Biochemist: The target is an FCD domain-containing protein from Alphaproteobacteria, possibly just one domain of it, and the binder is a 67-residue minibinder.

Target: MAVERAATELAAPRLNGNHLRTIRHHASERTIAAREGDIDRYLRANFDFKFAIYRHCGNGHLLFLIETLWLQAGPFLRKLVEDTKMTASEVLDVDSHEIAVAALEAKNAQKAREAIASDIRDAANYLLSHAKFRKPS

Starting binder: NERDERYKRLIEAGADVVERHAEKALDLILAGESTSKIMSAITVVEKLASQVLAFASSVIPSPDDDD

Computed backbone of the complex, before any changes:
């Protein structure tokens, strides 16, 4: 979604070494959670990873728009993951966070933006392709 | 099956509407428009997202669905 890509592009030049260490920590937590099949930890680490970037976009209204979307979609995405009984590695592109972190560390805002391409909508669409829909009575 | 594909397309169409309004709100934000105008646009996004998610929830059963 263009909103999250815009936030990533704005944040990239504002990140310092401490910010990057925090971002990398969350990316590592997501990878660990995926390997352990810990969906709660995975979803939490995914959220923390993205917002560790977005909080540095320099625009409070942009951050609020993104928070609003995540508050609406988050519980639904969690329900979909639980309903499909998919592993964390099957749900999302695990490598995208590592690619995004490497791009941010290299000060490559465009590559970081492209690696953050897995936004709320993309996650929902992927999960919906595996969802079971209500059968007619 | 065709029913599941139709539900998926309806949810995707609703998500498109939400995304278009989120992009309008983004344009206002980047243009430096007033807080009142920006917050009004974000409220529209919130309401539309809520409607799409309510529909999606209604057509995707609980894990406890025995049938």
């Amino acid at each position: 979604m263009a909103v999250e890509r815009a936030a990533t592009e704005l944040a990239a030049p504002r990140l310092n070494g401490n910010h990057l260490r925090t971002i990398r920590h969350h990316a590592s937590e997501r990878t660990i959670a995926a390997r352990e099949g810990d969906i709660d930890r995975y979803l939490r680490a995914n959220f923390d990873f993205k917002f560790a970037i977005y909080r540095h976009c320099g625009n409070g209204h942009l951050l609020f728009l993104i928070e609003t979307l995540w508050l609406q979609a988050g519980p639904f995405l969690r329900k979909l993951v639980e309903d499909t009984k998919m592993t964390a590695s099957e749900v999302l592109d695990v490598d995208s966070h590592e690619i995004a972190v490497a791009a941010l560390e290299a000060k490559n805002a465009q590559k970081a933006r492209e690696a953050i391409a897995s936004d709320i909508r993309d996650a929902a669409n992927y999960l919906l392709s595996h969802a079971k829909f209500r059968k007619p009575s | 099956n065709e029913r599941d594909e139709r539900y998926k397309r309806l949810i995707e169409a609703g998500a498109d509407v939400v995304e278009r309004h989120a992009e309008k709100a983004l344009d206002l934000i980047l243009a430096g428009e007033s807080t009142s105008k920006i917050m009004s646009a974000i409220t529209v996004v919130e309401k539309l997202a809520s409607q799409v998610l309510a529909f999606a929830s209604s057509v995707i059963p609980s894990p406890d669905d025995d049938d």

Where do they meet?

Structural biologist: The binder's two helices lie against the target's N-terminus, a helical stretch from His61 to Leu80, and the C-terminal region around Phe133. All structures and outcomes here are computed, with none confirmed by experiment. Each step is compared with the reference, the best design so far.

Biochemist: What does Asp16Ala do, in the binder's first helix?

Structural biologist: Asp16 forms a salt bridge with target Arg121. The mutation is predicted to be severely damaging. Alanine makes no lasting contact, suggesting that the charge pair matters in this reference.

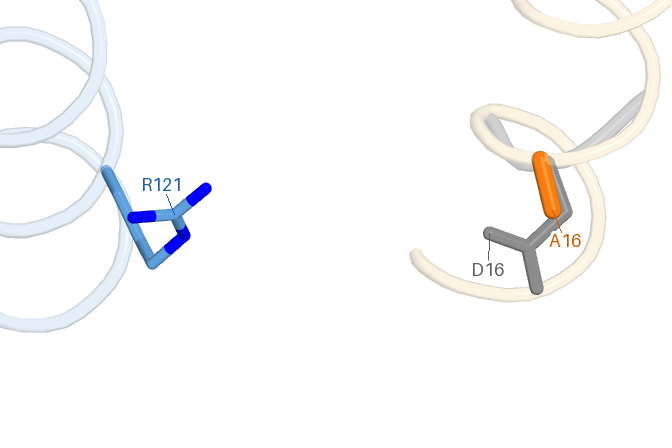
Asp16Ala beside target Arg121, with the old side chain gray, the new one orange and target residues blue. In every panel, a dashed line is a polar contact in that particular model; the description keeps to bonds found in a majority of the models.

Biochemist: And Val18Thr + Leu26Ile, on the same helix?

Structural biologist: Val18 grazes target Leu69, while Leu26 rests against target Ala2, Val3 and Ala6. The pair greatly underperforms in silico, and the binder cannot be placed reliably. Added polarity or altered branching could be responsible.

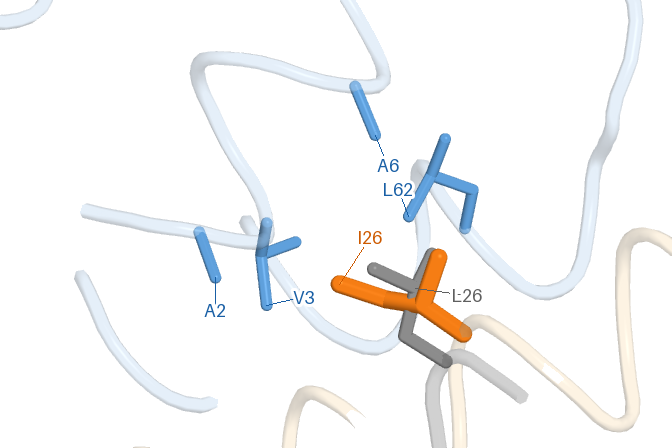
Leu26Ile with target Ala2, Val3, Ala6 and Leu62.

Biochemist: What about Val45Glu, in the second helix?

Structural biologist: Val45 sits against target Leu65 and Leu69. Glutamate is predicted to be very damaging. No dependable complex emerges, probably because burying a charge against leucines is costly.

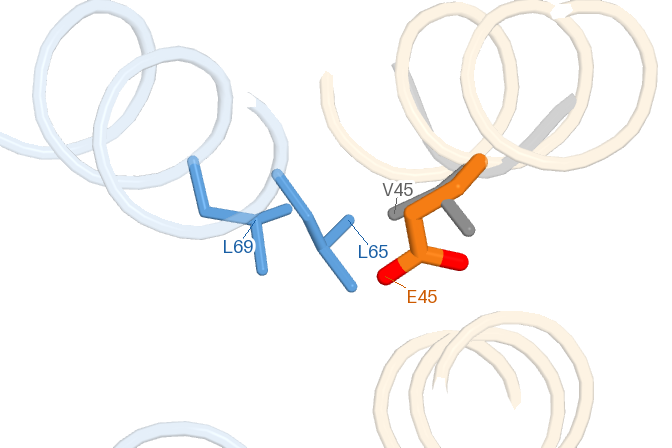
Val45Glu with target Leu65 and Leu69.

Biochemist: How does Tyr7Asn fare?

Structural biologist: Tyr7, early in the first helix, leans on target Phe133. This variant underperforms badly in silico. Its placement is uncertain, but a small amide is plausibly a poor partner for an aromatic ring.

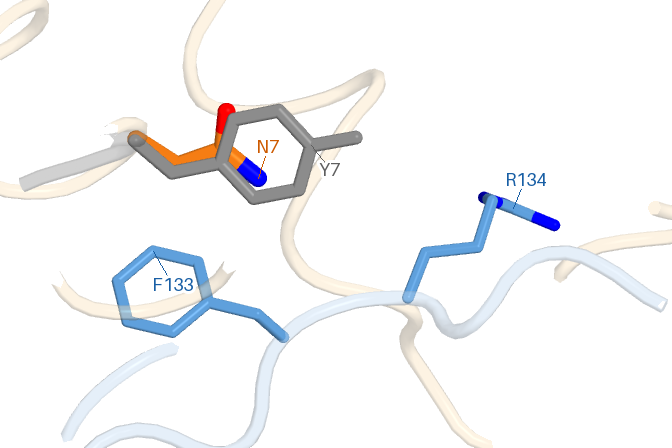
Tyr7Asn with target Phe133 and Arg134.

Biochemist: And Tyr7Gln + Asp16Ser?

Structural biologist: These replace the partners of target Phe133 and Arg121, and together they are predicted to be damaging. Gln7 still reaches Phe133, and the backbone of binder Ile60 gains a hydrogen bond to target Lys79, but Ser16 has no stable partner. The missing ring, the missing salt bridge or both may account for the loss.

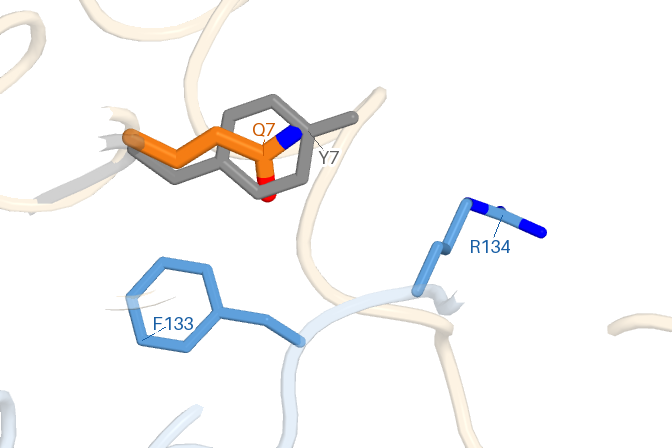
Tyr7Gln with target Phe133 and Arg134.

Biochemist: What happens with Asp4Trp + Glu19Val?

Structural biologist: In the first helix, Asp4 touches target Phe133, while Glu19 meets target Met1 and pairs with Arg121. The combination heavily underperforms in silico, leaving no trustworthy arrangement to inspect. Tryptophan's bulk and the lost charge pair are both possible causes.

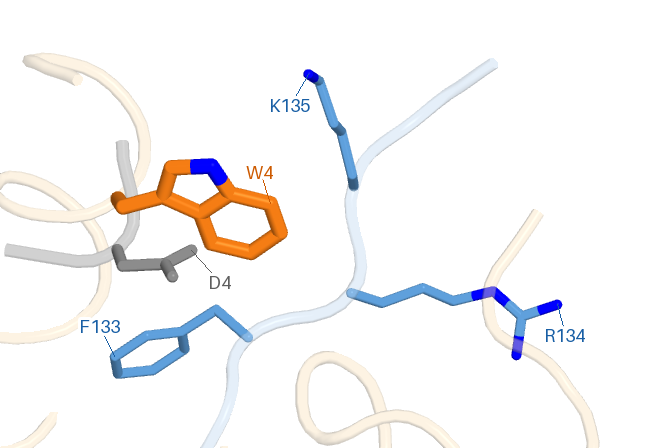
Asp4Trp with target Phe133, Arg134 and Lys135.

Biochemist: And Ile42Asn?

Structural biologist: Ile42, in the second helix, nestles against target Phe64 and Leu65. Asparagine is predicted to be highly damaging. The binder finds no convincing position, probably because this greasy patch needs a nonpolar partner.

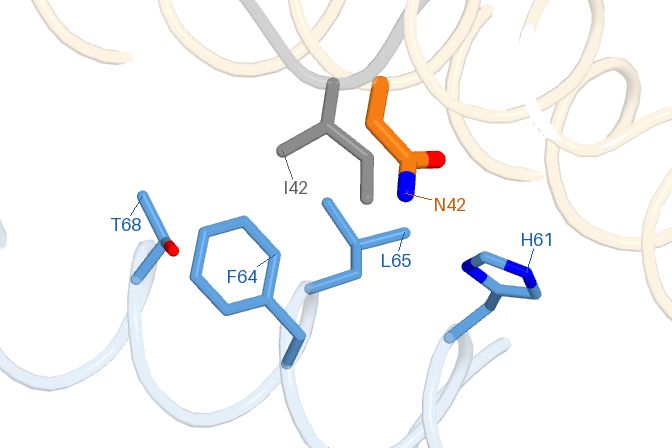
Ile42Asn with target His61, Phe64, Leu65 and Thr68.

Biochemist: What about Ala22Asp + Leu53Ile, one in each helix?

Structural biologist: Ala22 skims target Met1, Val3 and Leu65, and Leu53 lies on target Gln72 and Phe76. In silico, the pair underperforms by a wide margin. Ile53 keeps those partners and adds Ala73, while Asp22 makes only glancing contacts. Both salt bridges to target Arg121 disappear, and binder Ile29 leaves target Leu65. A charge near nonpolar residues may shift the binder, though neither mutation is isolated.

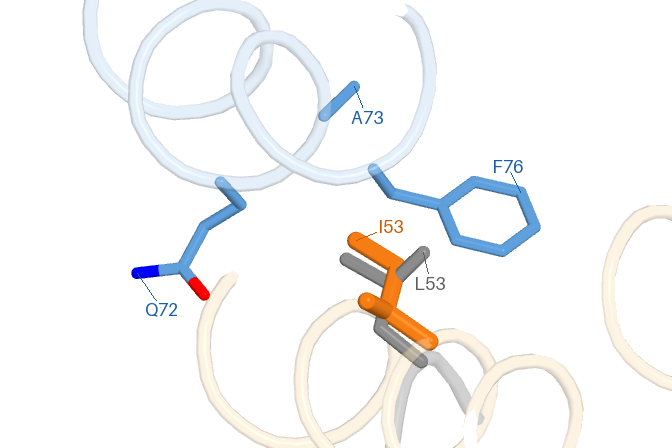
Leu53Ile with target Gln72, Ala73 and Phe76.

Biochemist: How does Asp16Glu + Glu19Asp do?

Structural biologist: Both original acids pair with target Arg121, and Glu19 also touches Met1. The swap is predicted to be strongly damaging, with no reliable binding geometry. Since charge is conserved, side-chain length may matter at one or both positions.

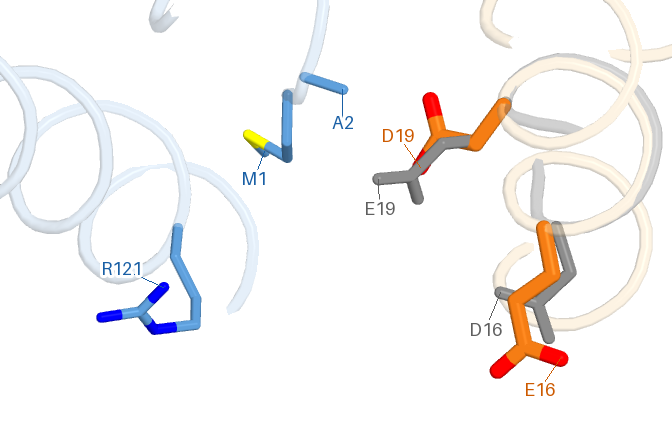
Asp16Glu + Glu19Asp with target Met1, Ala2 and Arg121.

Biochemist: And Ala49Asn?

Structural biologist: Ala49, in the second helix, touches target Gln72. The mutant outperforms the reference in silico and takes its place. Asn49 hydrogen-bonds to Gln72 and reaches target Leu69, so a compact amide seems to suit this partly polar spot.

Elsewhere, binder Glu19 bonds to the backbone of target Ala2, the backbone of binder Glu46 bonds to Gln72, and binder Ile60 meets target Ala131. Binder Ile29 loses target Leu65, and both Arg121 salt bridges go, so they appear dispensable in this arrangement.

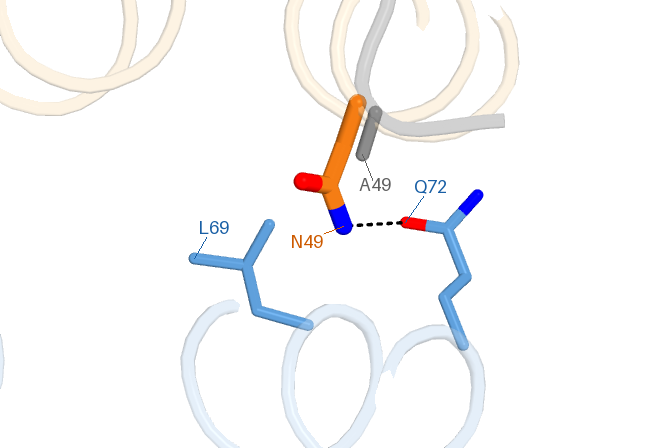
Ala49Asn with target Leu69 and Gln72.

Biochemist: With Asn49 carried forward, what does Ile11Ser + Glu46Asp do?

Structural biologist: Ile11, in the first helix, contacts target Leu128 and Phe133. Glu46 lies on target Thr68 besides bonding to Gln72. The pair is predicted to be very damaging. Ser11 holds no contact, while Asp46 keeps Thr68. Binder Asp46 and Ser50 hydrogen-bond to Gln72, which Asn49 loses, and Glu19 loses its bond to target Ala2. Either reduced hydrophobic contact or the rearranged bonding could explain it.

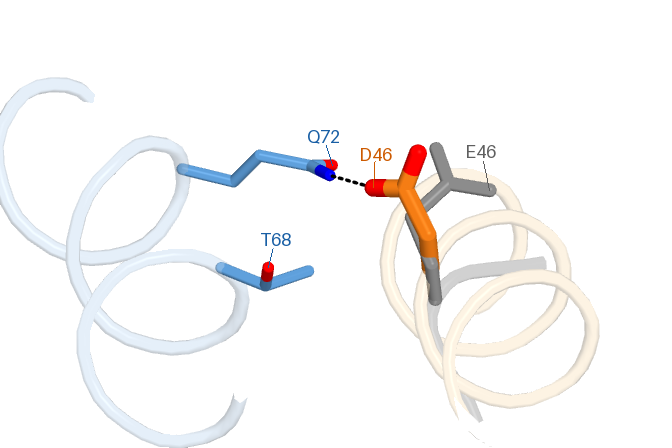
Glu46Asp with target Thr68 and Gln72.

Biochemist: What about Glu12Arg + Pro63Ala?

Structural biologist: Glu12, in the first helix, rests on target Leu128, and Pro63, in the binder's tail, brushes target Lys79. This step is predicted to be advantageous and becomes the reference. Both new residues keep those contacts, while binder Lys8 now lies against target Ser129 and hydrogen-bonds to its backbone. That may explain the gain, but neither mutation can be credited alone.

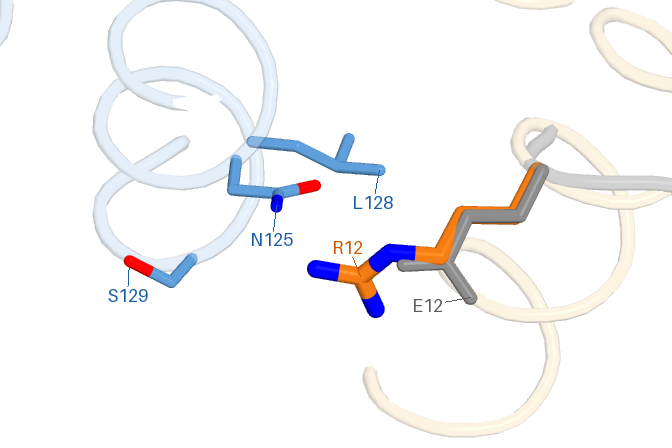
Glu12Arg with target Asn125, Leu128 and Ser129.

Biochemist: And Tyr7Lys on that background?

Structural biologist: Tyr7 still leans on target Phe133. Lysine underperforms in silico. It retains Phe133 and bonds to the backbone of target Arg134, but binder Glu19 loses a bond to the backbone of target Met1. All the replacements tried here are consistent with a preference for the aromatic ring.

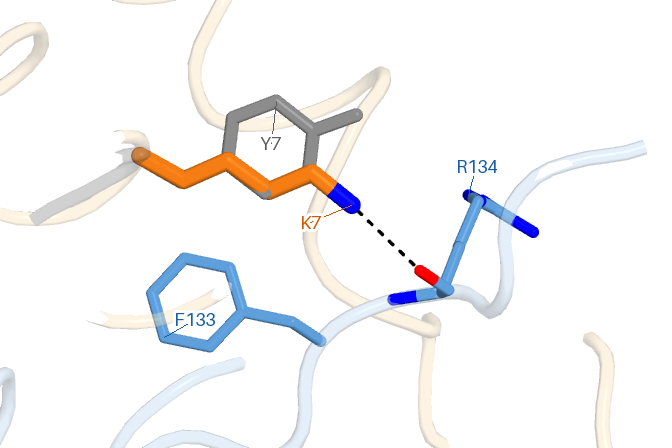
Tyr7Lys with target Phe133 and Arg134.

Biochemist: How does Glu46Ser fare?

Structural biologist: Glu46 contacts target Thr68 and, through its backbone, Gln72. Serine is predicted to be tolerated, with essentially no change, so the reference stays. It keeps the backbone bond and adds another to Gln72, perhaps offsetting the loss of Thr68 and of Asn49's close fit against Gln72.

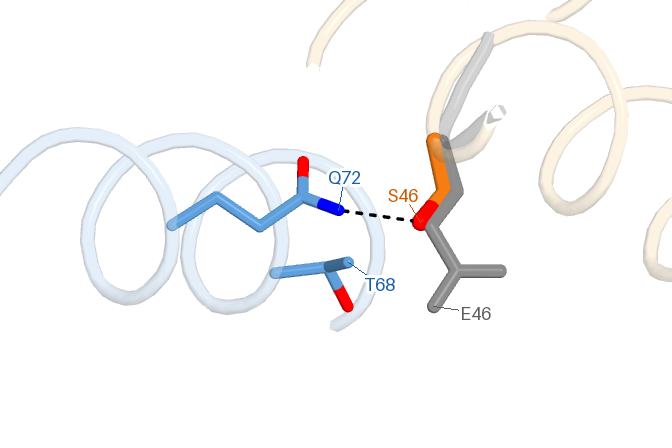
Glu46Ser with target Thr68 and Gln72.

Biochemist: And Asn49Tyr?

Structural biologist: Asn49 touches target Leu69 and hydrogen-bonds to Gln72. Tyrosine sharply underperforms in silico. It touches both and adds Ala73, but lacks the hydrogen bond. Binder Val45 loses target Leu65 and Leu69, and Lys8 loses its bond to target Ser129, suggesting that the large ring wedges the surfaces apart.

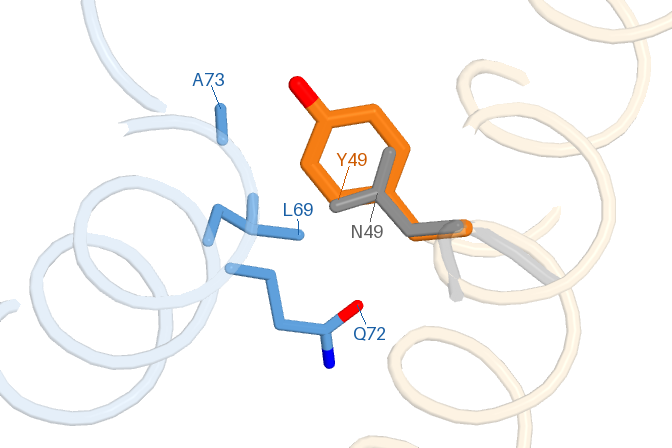
Asn49Tyr with target Leu69, Gln72 and Ala73.

Biochemist: What about Ala15Glu + Ser62Thr?

Structural biologist: Ala15, in the first helix, has no consistent partner in this reference, and Ser62, in the tail, grazes target Lys79. The pair is predicted to be tolerated but neutral, and is not kept. Glu15 remains unengaged, while Thr62 settles against Lys79 and bonds to it through its own backbone. The contacts do not explain why this brings no gain.

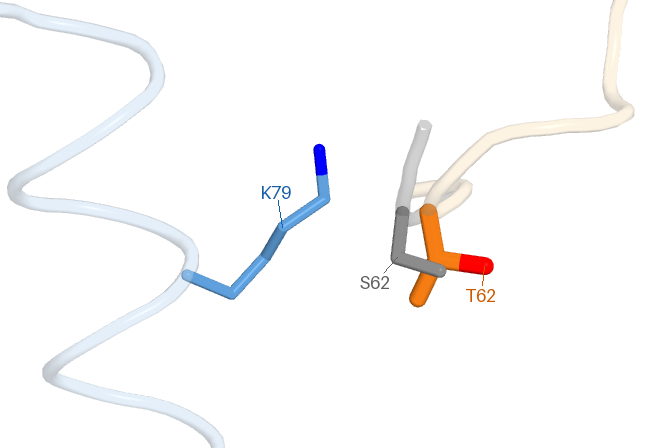
Ser62Thr with target Lys79.

Biochemist: Which design is best overall?

Structural biologist: The one carrying Glu12Arg + Ala49Asn + Pro63Ala, which far outperforms the start in silico and has a confidently predicted interface.

Final binder: NERDERYKRLIRAGADVVERHAEKALDLILAGESTSKIMSAITVVEKLNSQVLAFASSVIPSADDDD

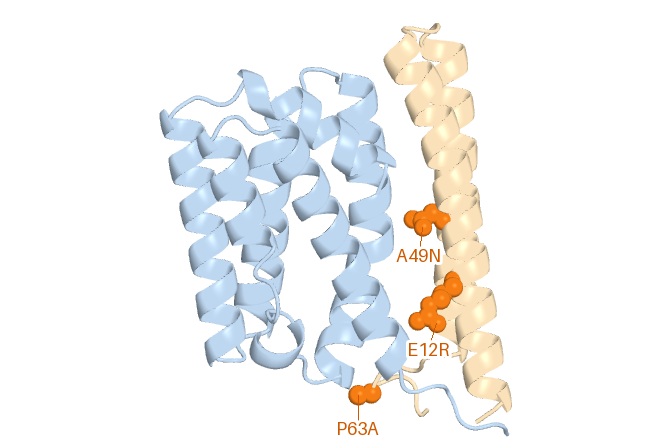
The final complex, with the target pale blue, the binder pale orange and side chains that differ from the start as orange spheres.

Biochemist: What does this target want from a binder?

Structural biologist: The predictions favor nonpolar side chains at binder positions 42 and 45, against target Phe64, Leu65 and Leu69, and a compact amide at 49 for target Gln72. They also favor tyrosine at 7 against target Phe133. Leu26, Ile11, Glu19 and Arg12 with Ala63 belong to the preferred design too, though their evidence comes only from paired mutations. Position 46 accepts serine, and extra contact with target Lys79 brings no evident benefit.

The predictions argue against putting polar or charged groups on the hydrophobic patch, a bulky ring at 49, or a nonaromatic polar residue at 7.